User: The target is a DUF5659 domain-containing protein from Clostridium.

Target sequence: MKNTSKYYIIKNKDIATTIEVLTGQHPFMYPNKFEEGSFVYSFVNDEKFREIYDLVMDLLHKNANKK

Starting binder: SEEEKVEEIKMMLAAMLLQMMPPGASLEELDKVIDGIAEKLRGKEDVSVEEFKRIIREVARENPGMASFLKEVLKEEKDLRIAVRKIRRVLRRQ

In silico complex, binder last:
Amino acid sequence: MKNTSKYYIIKNKDIATTIEVLTGQHPFMYPNKFEEGSFVYSFVNDEKFREIYDLVMDLLHKNANKK
Amino acid sequence: SEEEKVEEIKMMLAAMLLQMMPPGASLEELDKVIDGIAEKLRGKEDVSVEEFKRIIREVARENPGMASFLKEVLKEEKDLRIAVRKIRRVLRRQ
Repeated sequence: MKNTSKYYIIKNKDIATTIEVLTGQHPFMYPNKFEEGSFVYSFVNDEKFREIYDLVMDLLHKNANKK
Repeated sequence: SEEEKVEEIKMMLAAMLLQMMPPGASLEELDKVIDGIAEKLRGKEDVSVEEFKRIIREVARENPGMASFLKEVLKEEKDLRIAVRKIRRVLRRQ
């Protein structure tokens, strides 16, 4: 996650829900421009968000590598 | 509260504009554009598509490095209509 904006968009609903629960931050749900019927989830990209996002993605990578 | 409305508008603007940004564009300048648009909407109870376009043009003049990008945003009528609908819902919330 190398985005320097104050805001970050997440496209995966399950990840966005996980981040919402762990951070306590309610995202803004907005239509996905390129995929009709789906959404993007806008979060404030503060330090707590970045830490939790990195942990979640690390965990997902570790679980995806397990066989 | 008015601050909650402004923050929601900024998050919405980020969702719209980040999906449109070309690779390599300045995210720092984007944040200034988001702040500028949201401040021009602060305190309003309604906004039309034409007023929203006027605000974007004004912010483009105030942020010349983003003018080319915002000119392309102004061409996206469907995205502008969606954004205005969402903004109006936020502004009208009791």

Advisor: Every structure and binding outcome here comes from a computed prediction, not a measurement.

User: After swapping the binder's Lys10 to Val, does it bind the target more or less avidly?

Advisor: More avidly, the prediction suggests. Both side chains rest against target Tyr7 from helix 1, but nonpolar valine may suit the ring better. Binder Leu18 also gains contact with that tyrosine, while a few contacts elsewhere come and go. Val10 stays in the parent sequence, the best design so far and the basis for each new step.

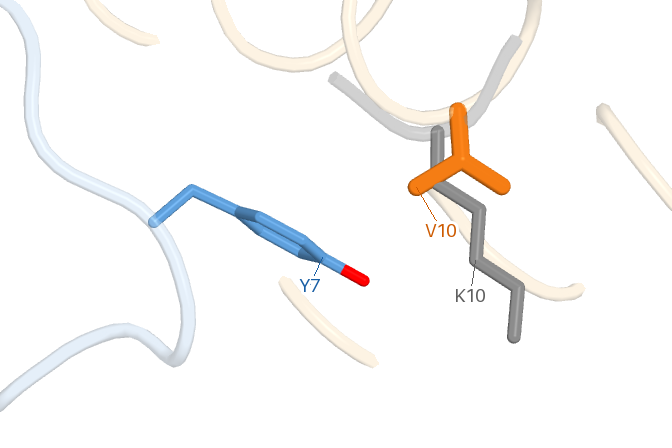
Lys10 to Val beside target Tyr7, with the old side chain gray, the new one orange and the target blue. Only one of the repeated predictions is pictured each time, with dashes for its possible hydrogen bonds; the description keeps to bonds found in a majority of the models.

User: If Gln19 to Asn were the only difference from the parent sequence, would binding remain the same?

Advisor: No, it is predicted to fall sharply. From helix 1, Gln19 hydrogen-bonds to the target backbone at Pro31 and Lys33 and touches target Val40. With asparagine, no reliable bound arrangement emerges. Its side chain is one carbon shorter, so the amide may not reach.

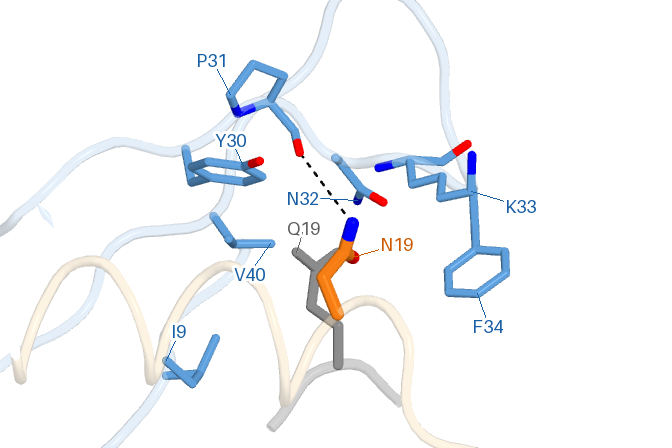
Gln19 to Asn near target Pro31, Lys33 and Val40.

User: How would binding shift with Asp31 to Tyr?

Advisor: It is expected to weaken greatly. Asp31, in helix 2, nestles against a target loop, hydrogen-bonding to its Ser5 and the backbone of its Lys6. The variant cannot be placed with confidence, perhaps because a bulky ring cannot reproduce the small carboxylate's bonds.

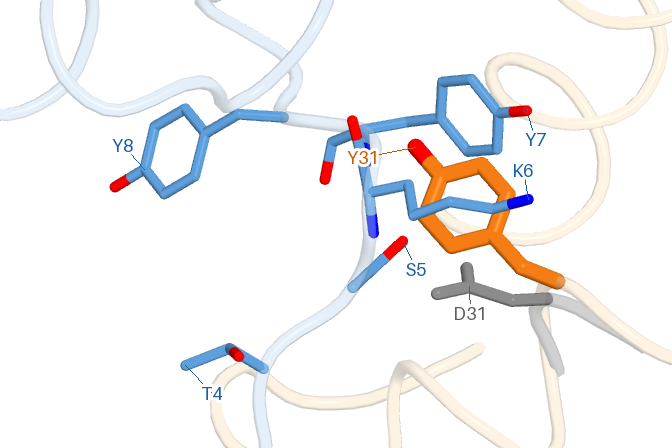
Asp31 to Tyr, overlaid on the parent's pose, near target Ser5 and Lys6.

User: After Gln19 to Tyr, is binding more or less avid?

Advisor: Far less avid, by prediction, and the binding mode becomes uncertain. Tyrosine has length but lacks glutamine's flexible amide, so bonding to the target backbone probably takes both reach and suitable chemistry.

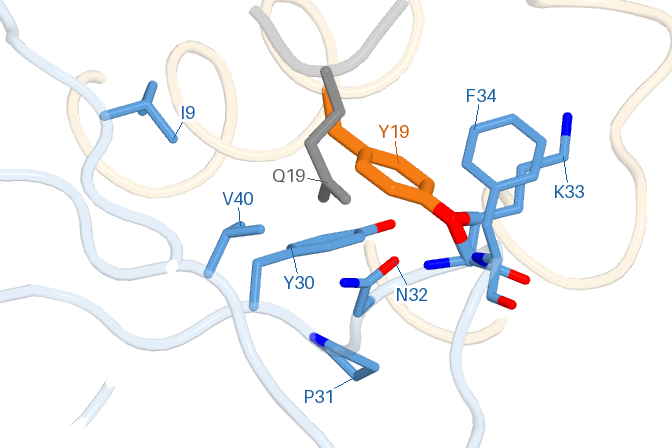
Gln19 to Tyr near target Pro31, Lys33 and Val40.

User: With only Leu18 to Gln, would binding stay the same?

Advisor: No, predicted binding decreases. Leu18, in helix 1, lies against target Tyr7 and Ile9. Glutamine still touches Ile9 and adds hydrogen bonds to the target's Ser5 and Tyr7 backbone, but binder Leu27 and Ile34 lose some packing. The new bonds may not repay the cost of taking a polar group out of water.

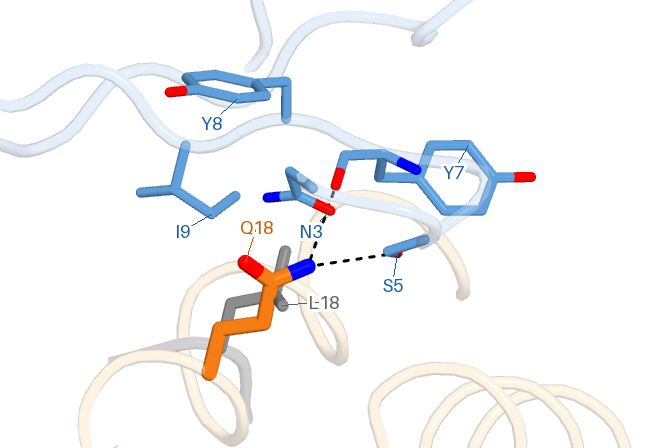
Leu18 to Gln beside target Ser5, Tyr7 and Ile9.

User: How would binding shift if the binder took on Asp35 to Tyr?

Advisor: It would weaken markedly, according to the model. Asp35, in helix 2, forms a salt bridge with target Lys6. Tyrosine instead hydrogen-bonds to target Tyr7, which loses its contact with binder Ile34. That neutral bond seems a poor substitute for the charge pair.

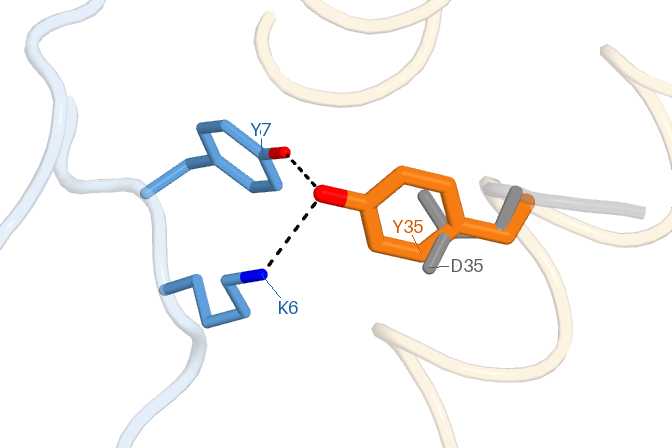
Asp35 to Tyr beside target Lys6 and Tyr7.

User: After Leu18 to Phe, does the binder hold on more or less avidly?

Advisor: Less avidly, in the prediction. Phenylalanine keeps target Ile9 but touches Ser5 in place of Tyr7. Being hydrophobic is apparently not enough, and leucine's branched shape may fit better than a flat ring.

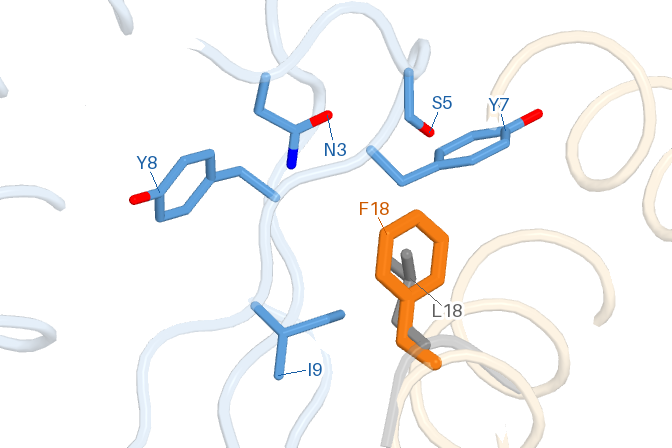
Leu18 to Phe beside target Ser5, Tyr7 and Ile9.

User: If Asp35 to Trp were the only swap, would binding be unchanged?

Advisor: No, computed binding drops steeply, leaving no dependable picture of the complex. Tryptophan is large and uncharged, so losing the salt bridge to target Lys6 is a plausible cause.

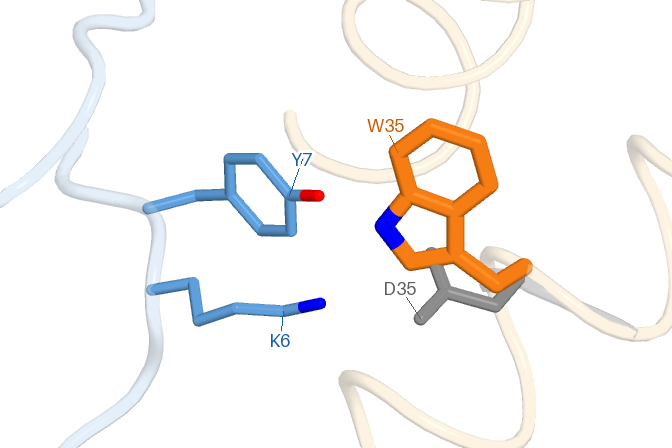
Asp35 to Trp, overlaid on the parent's pose, beside target Lys6 and Tyr7.

User: How would binding respond to Val90 to Ile?

Advisor: It is predicted to strengthen. Val90, in helix 5, has no consistent contact with the target, whereas isoleucine, one carbon larger, reaches target Phe28. Binder Glu8 also regains contact with that ring, and binder Ile82 with target Tyr30. Fuller coverage of these aromatics probably helps. Ile90 joins Val10 in the parent sequence.

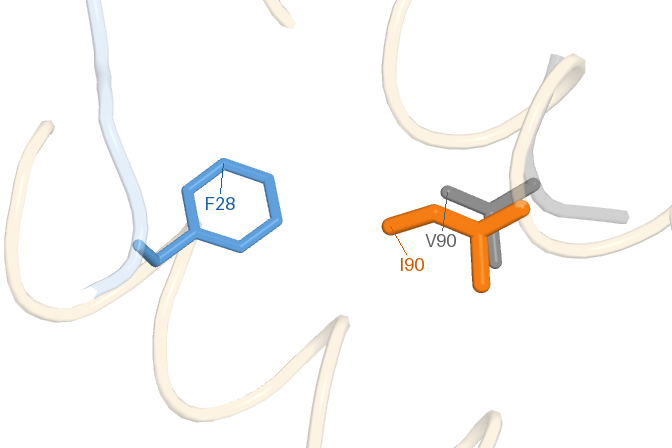
Val90 to Ile beside target Phe28.

User: After Ile82 to Asn, is the target bound more or less avidly?

Advisor: Less avidly, the model suggests. Ile82, in helix 5, leans on target Tyr30, which asparagine only grazes. A small polar side chain likely covers the ring poorly.

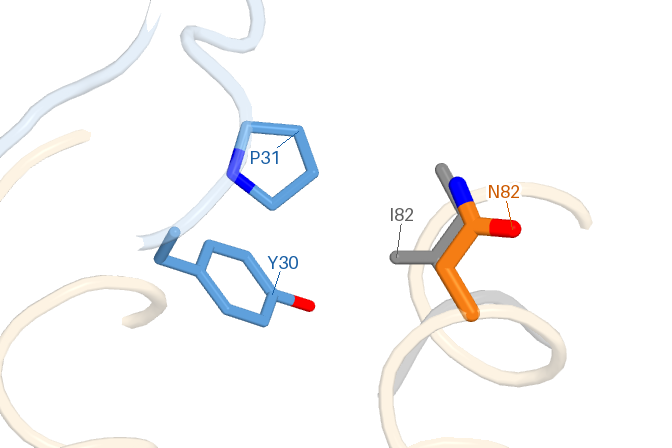
Ile82 to Asn beside target Tyr30 and Pro31.

User: Would binding remain the same with Ala15 to Leu alone?

Advisor: No, a large decrease is predicted. Ala15, in helix 1, sits against target Tyr30, and the leucine variant finds no convincing placement. There may be room for little more than a methyl group against the target's strands.

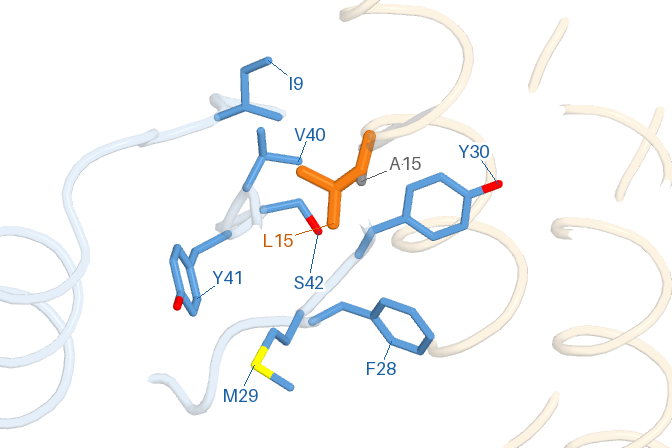
Ala15 to Leu, overlaid on the parent's pose, near target Tyr30, Val40 and Ser42.

User: How would Gly65 to Ser shift binding?

Advisor: Predicted binding stays about the same. Neither residue at this helix 4 position makes lasting contact with the target, which may explain why. The parent sequence keeps glycine.

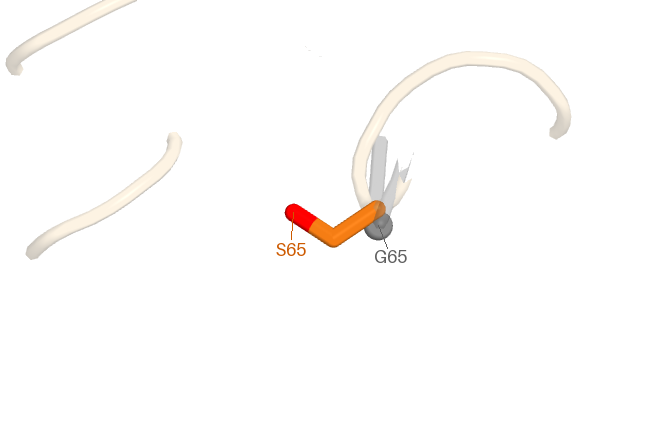
Gly65 to Ser, with no target residue close enough to draw.

User: After Ala25 to Ile, is binding more or less avid?

Advisor: Less avid, as modelled. Ala25, in a binder loop, makes a backbone hydrogen bond with target Asn3, which isoleucine merely brushes. The branched side chain may nudge the loop out of bonding position.

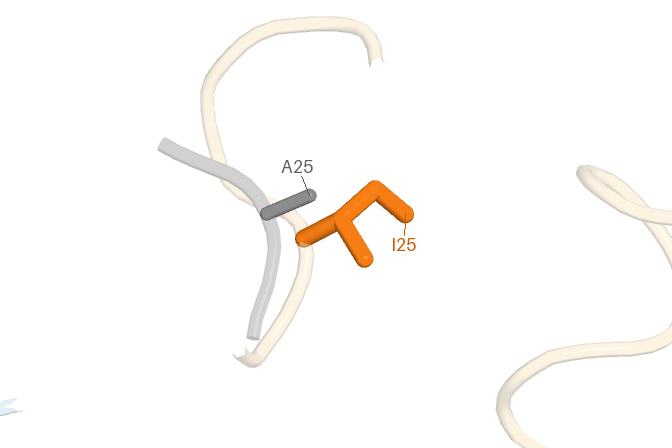
Ala25 to Ile, with no target residue near enough to show.

User: If Asp35 to His were the only difference, would binding hold steady?

Advisor: No, it is expected to fall a long way, and the binder's position becomes unclear. Histidine is smaller than tryptophan but likewise offers target Lys6 no negative charge, again pointing to the salt bridge.

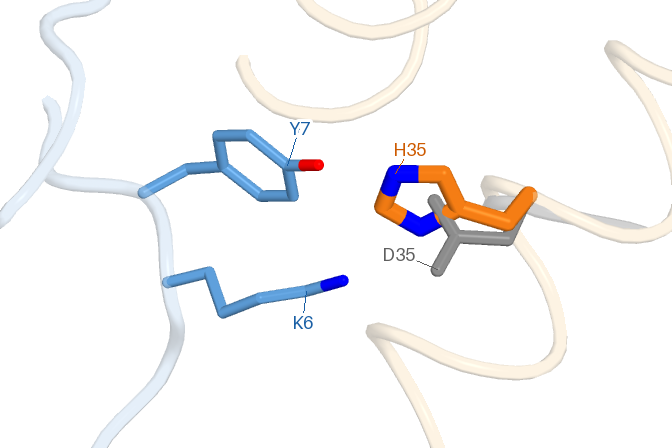
Asp35 to His, overlaid on the parent's pose, beside target Lys6 and Tyr7.

User: How would binding change if the binder took on Ile82 to Trp?

Advisor: The prediction is that it weakens. Tryptophan keeps isoleucine's contact with target Tyr30 and adds Pro31, but binder Lys86 loses both, and binder Asp79 no longer packs against target Lys33. The big ring appears to displace its neighbours.

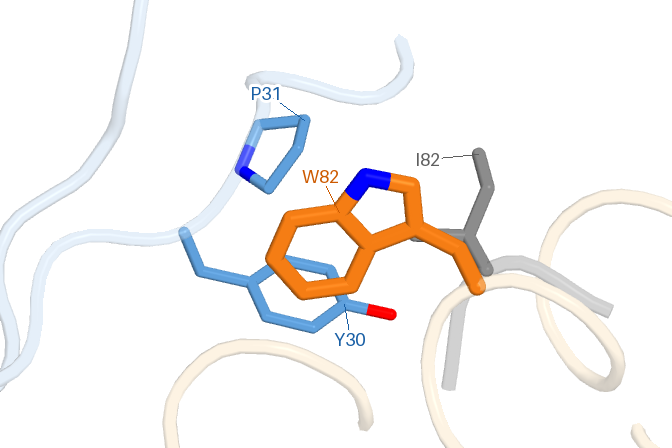
Ile82 to Trp beside target Tyr30 and Pro31.

User: After Asp31 to Pro, does the binder bind more or less avidly?

Advisor: Much less avidly, by prediction, with no trustworthy bound structure. Proline cannot supply aspartate's hydrogen bonds to target Ser5 and Lys6, and it may also distort helix 2.

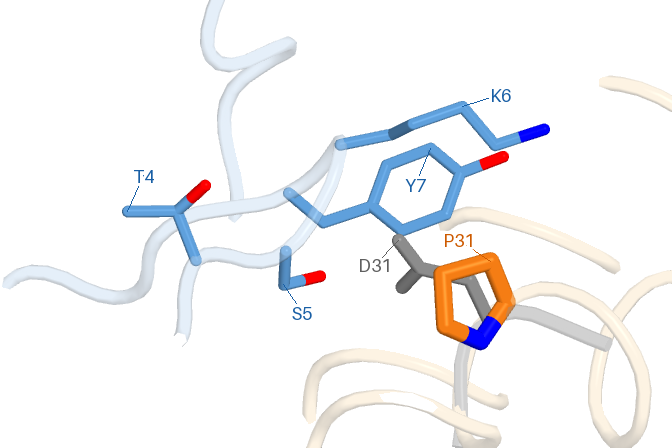
Asp31 to Pro, overlaid on the parent's pose, near target Ser5 and Lys6.

User: With Asp31 to Thr as the sole swap, would binding remain the same?

Advisor: No, modelled binding declines severely, and how the proteins meet is left in doubt. Threonine is small and polar, so the target's Ser5 and Lys6 backbone seem to need the carboxylate's particular charge or geometry.

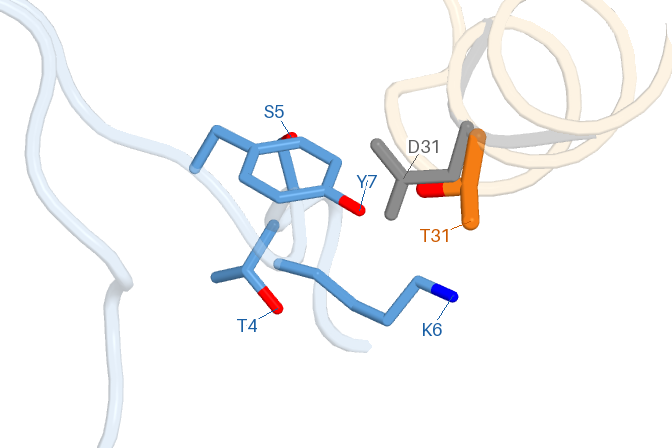
Asp31 to Thr, overlaid on the parent's pose, near target Ser5 and Lys6.

User: Which design comes out best overall?

Advisor: The one carrying Lys10 to Val and Val90 to Ile. It is predicted to bind far better than the start, with a confidently modelled interface.

Its sequence: SEEEKVEEIVMMLAAMLLQMMPPGASLEELDKVIDGIAEKLRGKEDVSVEEFKRIIREVARENPGMASFLKEVLKEEKDLRIAVRKIRRILRRQ

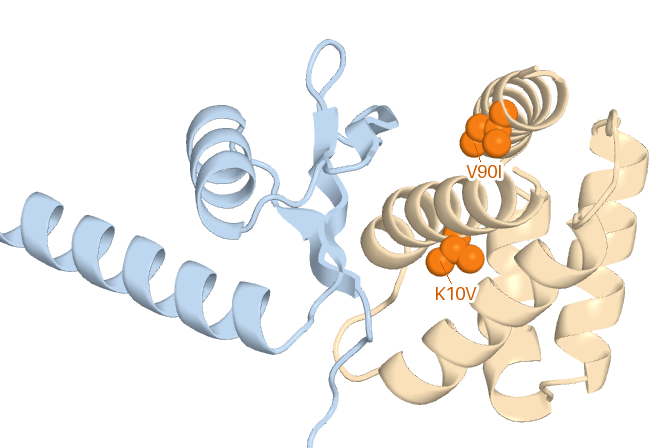
The whole final complex, with the target pale blue, the binder pale orange, and binder Val10 and Ile90 as orange spheres.

User: What does this target want from a binder?

Advisor: The predictions favor closely fitted nonpolar side chains over the target's strands: Val10 on target Tyr7, Leu18 on Tyr7 and Ile9, a small Ala15 and a medium-sized Ile82 on Tyr30, and Ile90 on Phe28. Binder Met11, Met12 and Met16 also cover this surface, though no swap tests them.

They also favor specific polar partners: the binder's Gln19 amide for the target backbone at Pro31 and Lys33, its Asp31 for target Ser5 and the Lys6 backbone, and its Asp35 for the charge on target Lys6.

They weigh most heavily against replacing those polar residues or enlarging Ala15. Polar or aromatic swaps at binder positions 18 and 82, and added bulk at 25, carry smaller but clear predicted costs.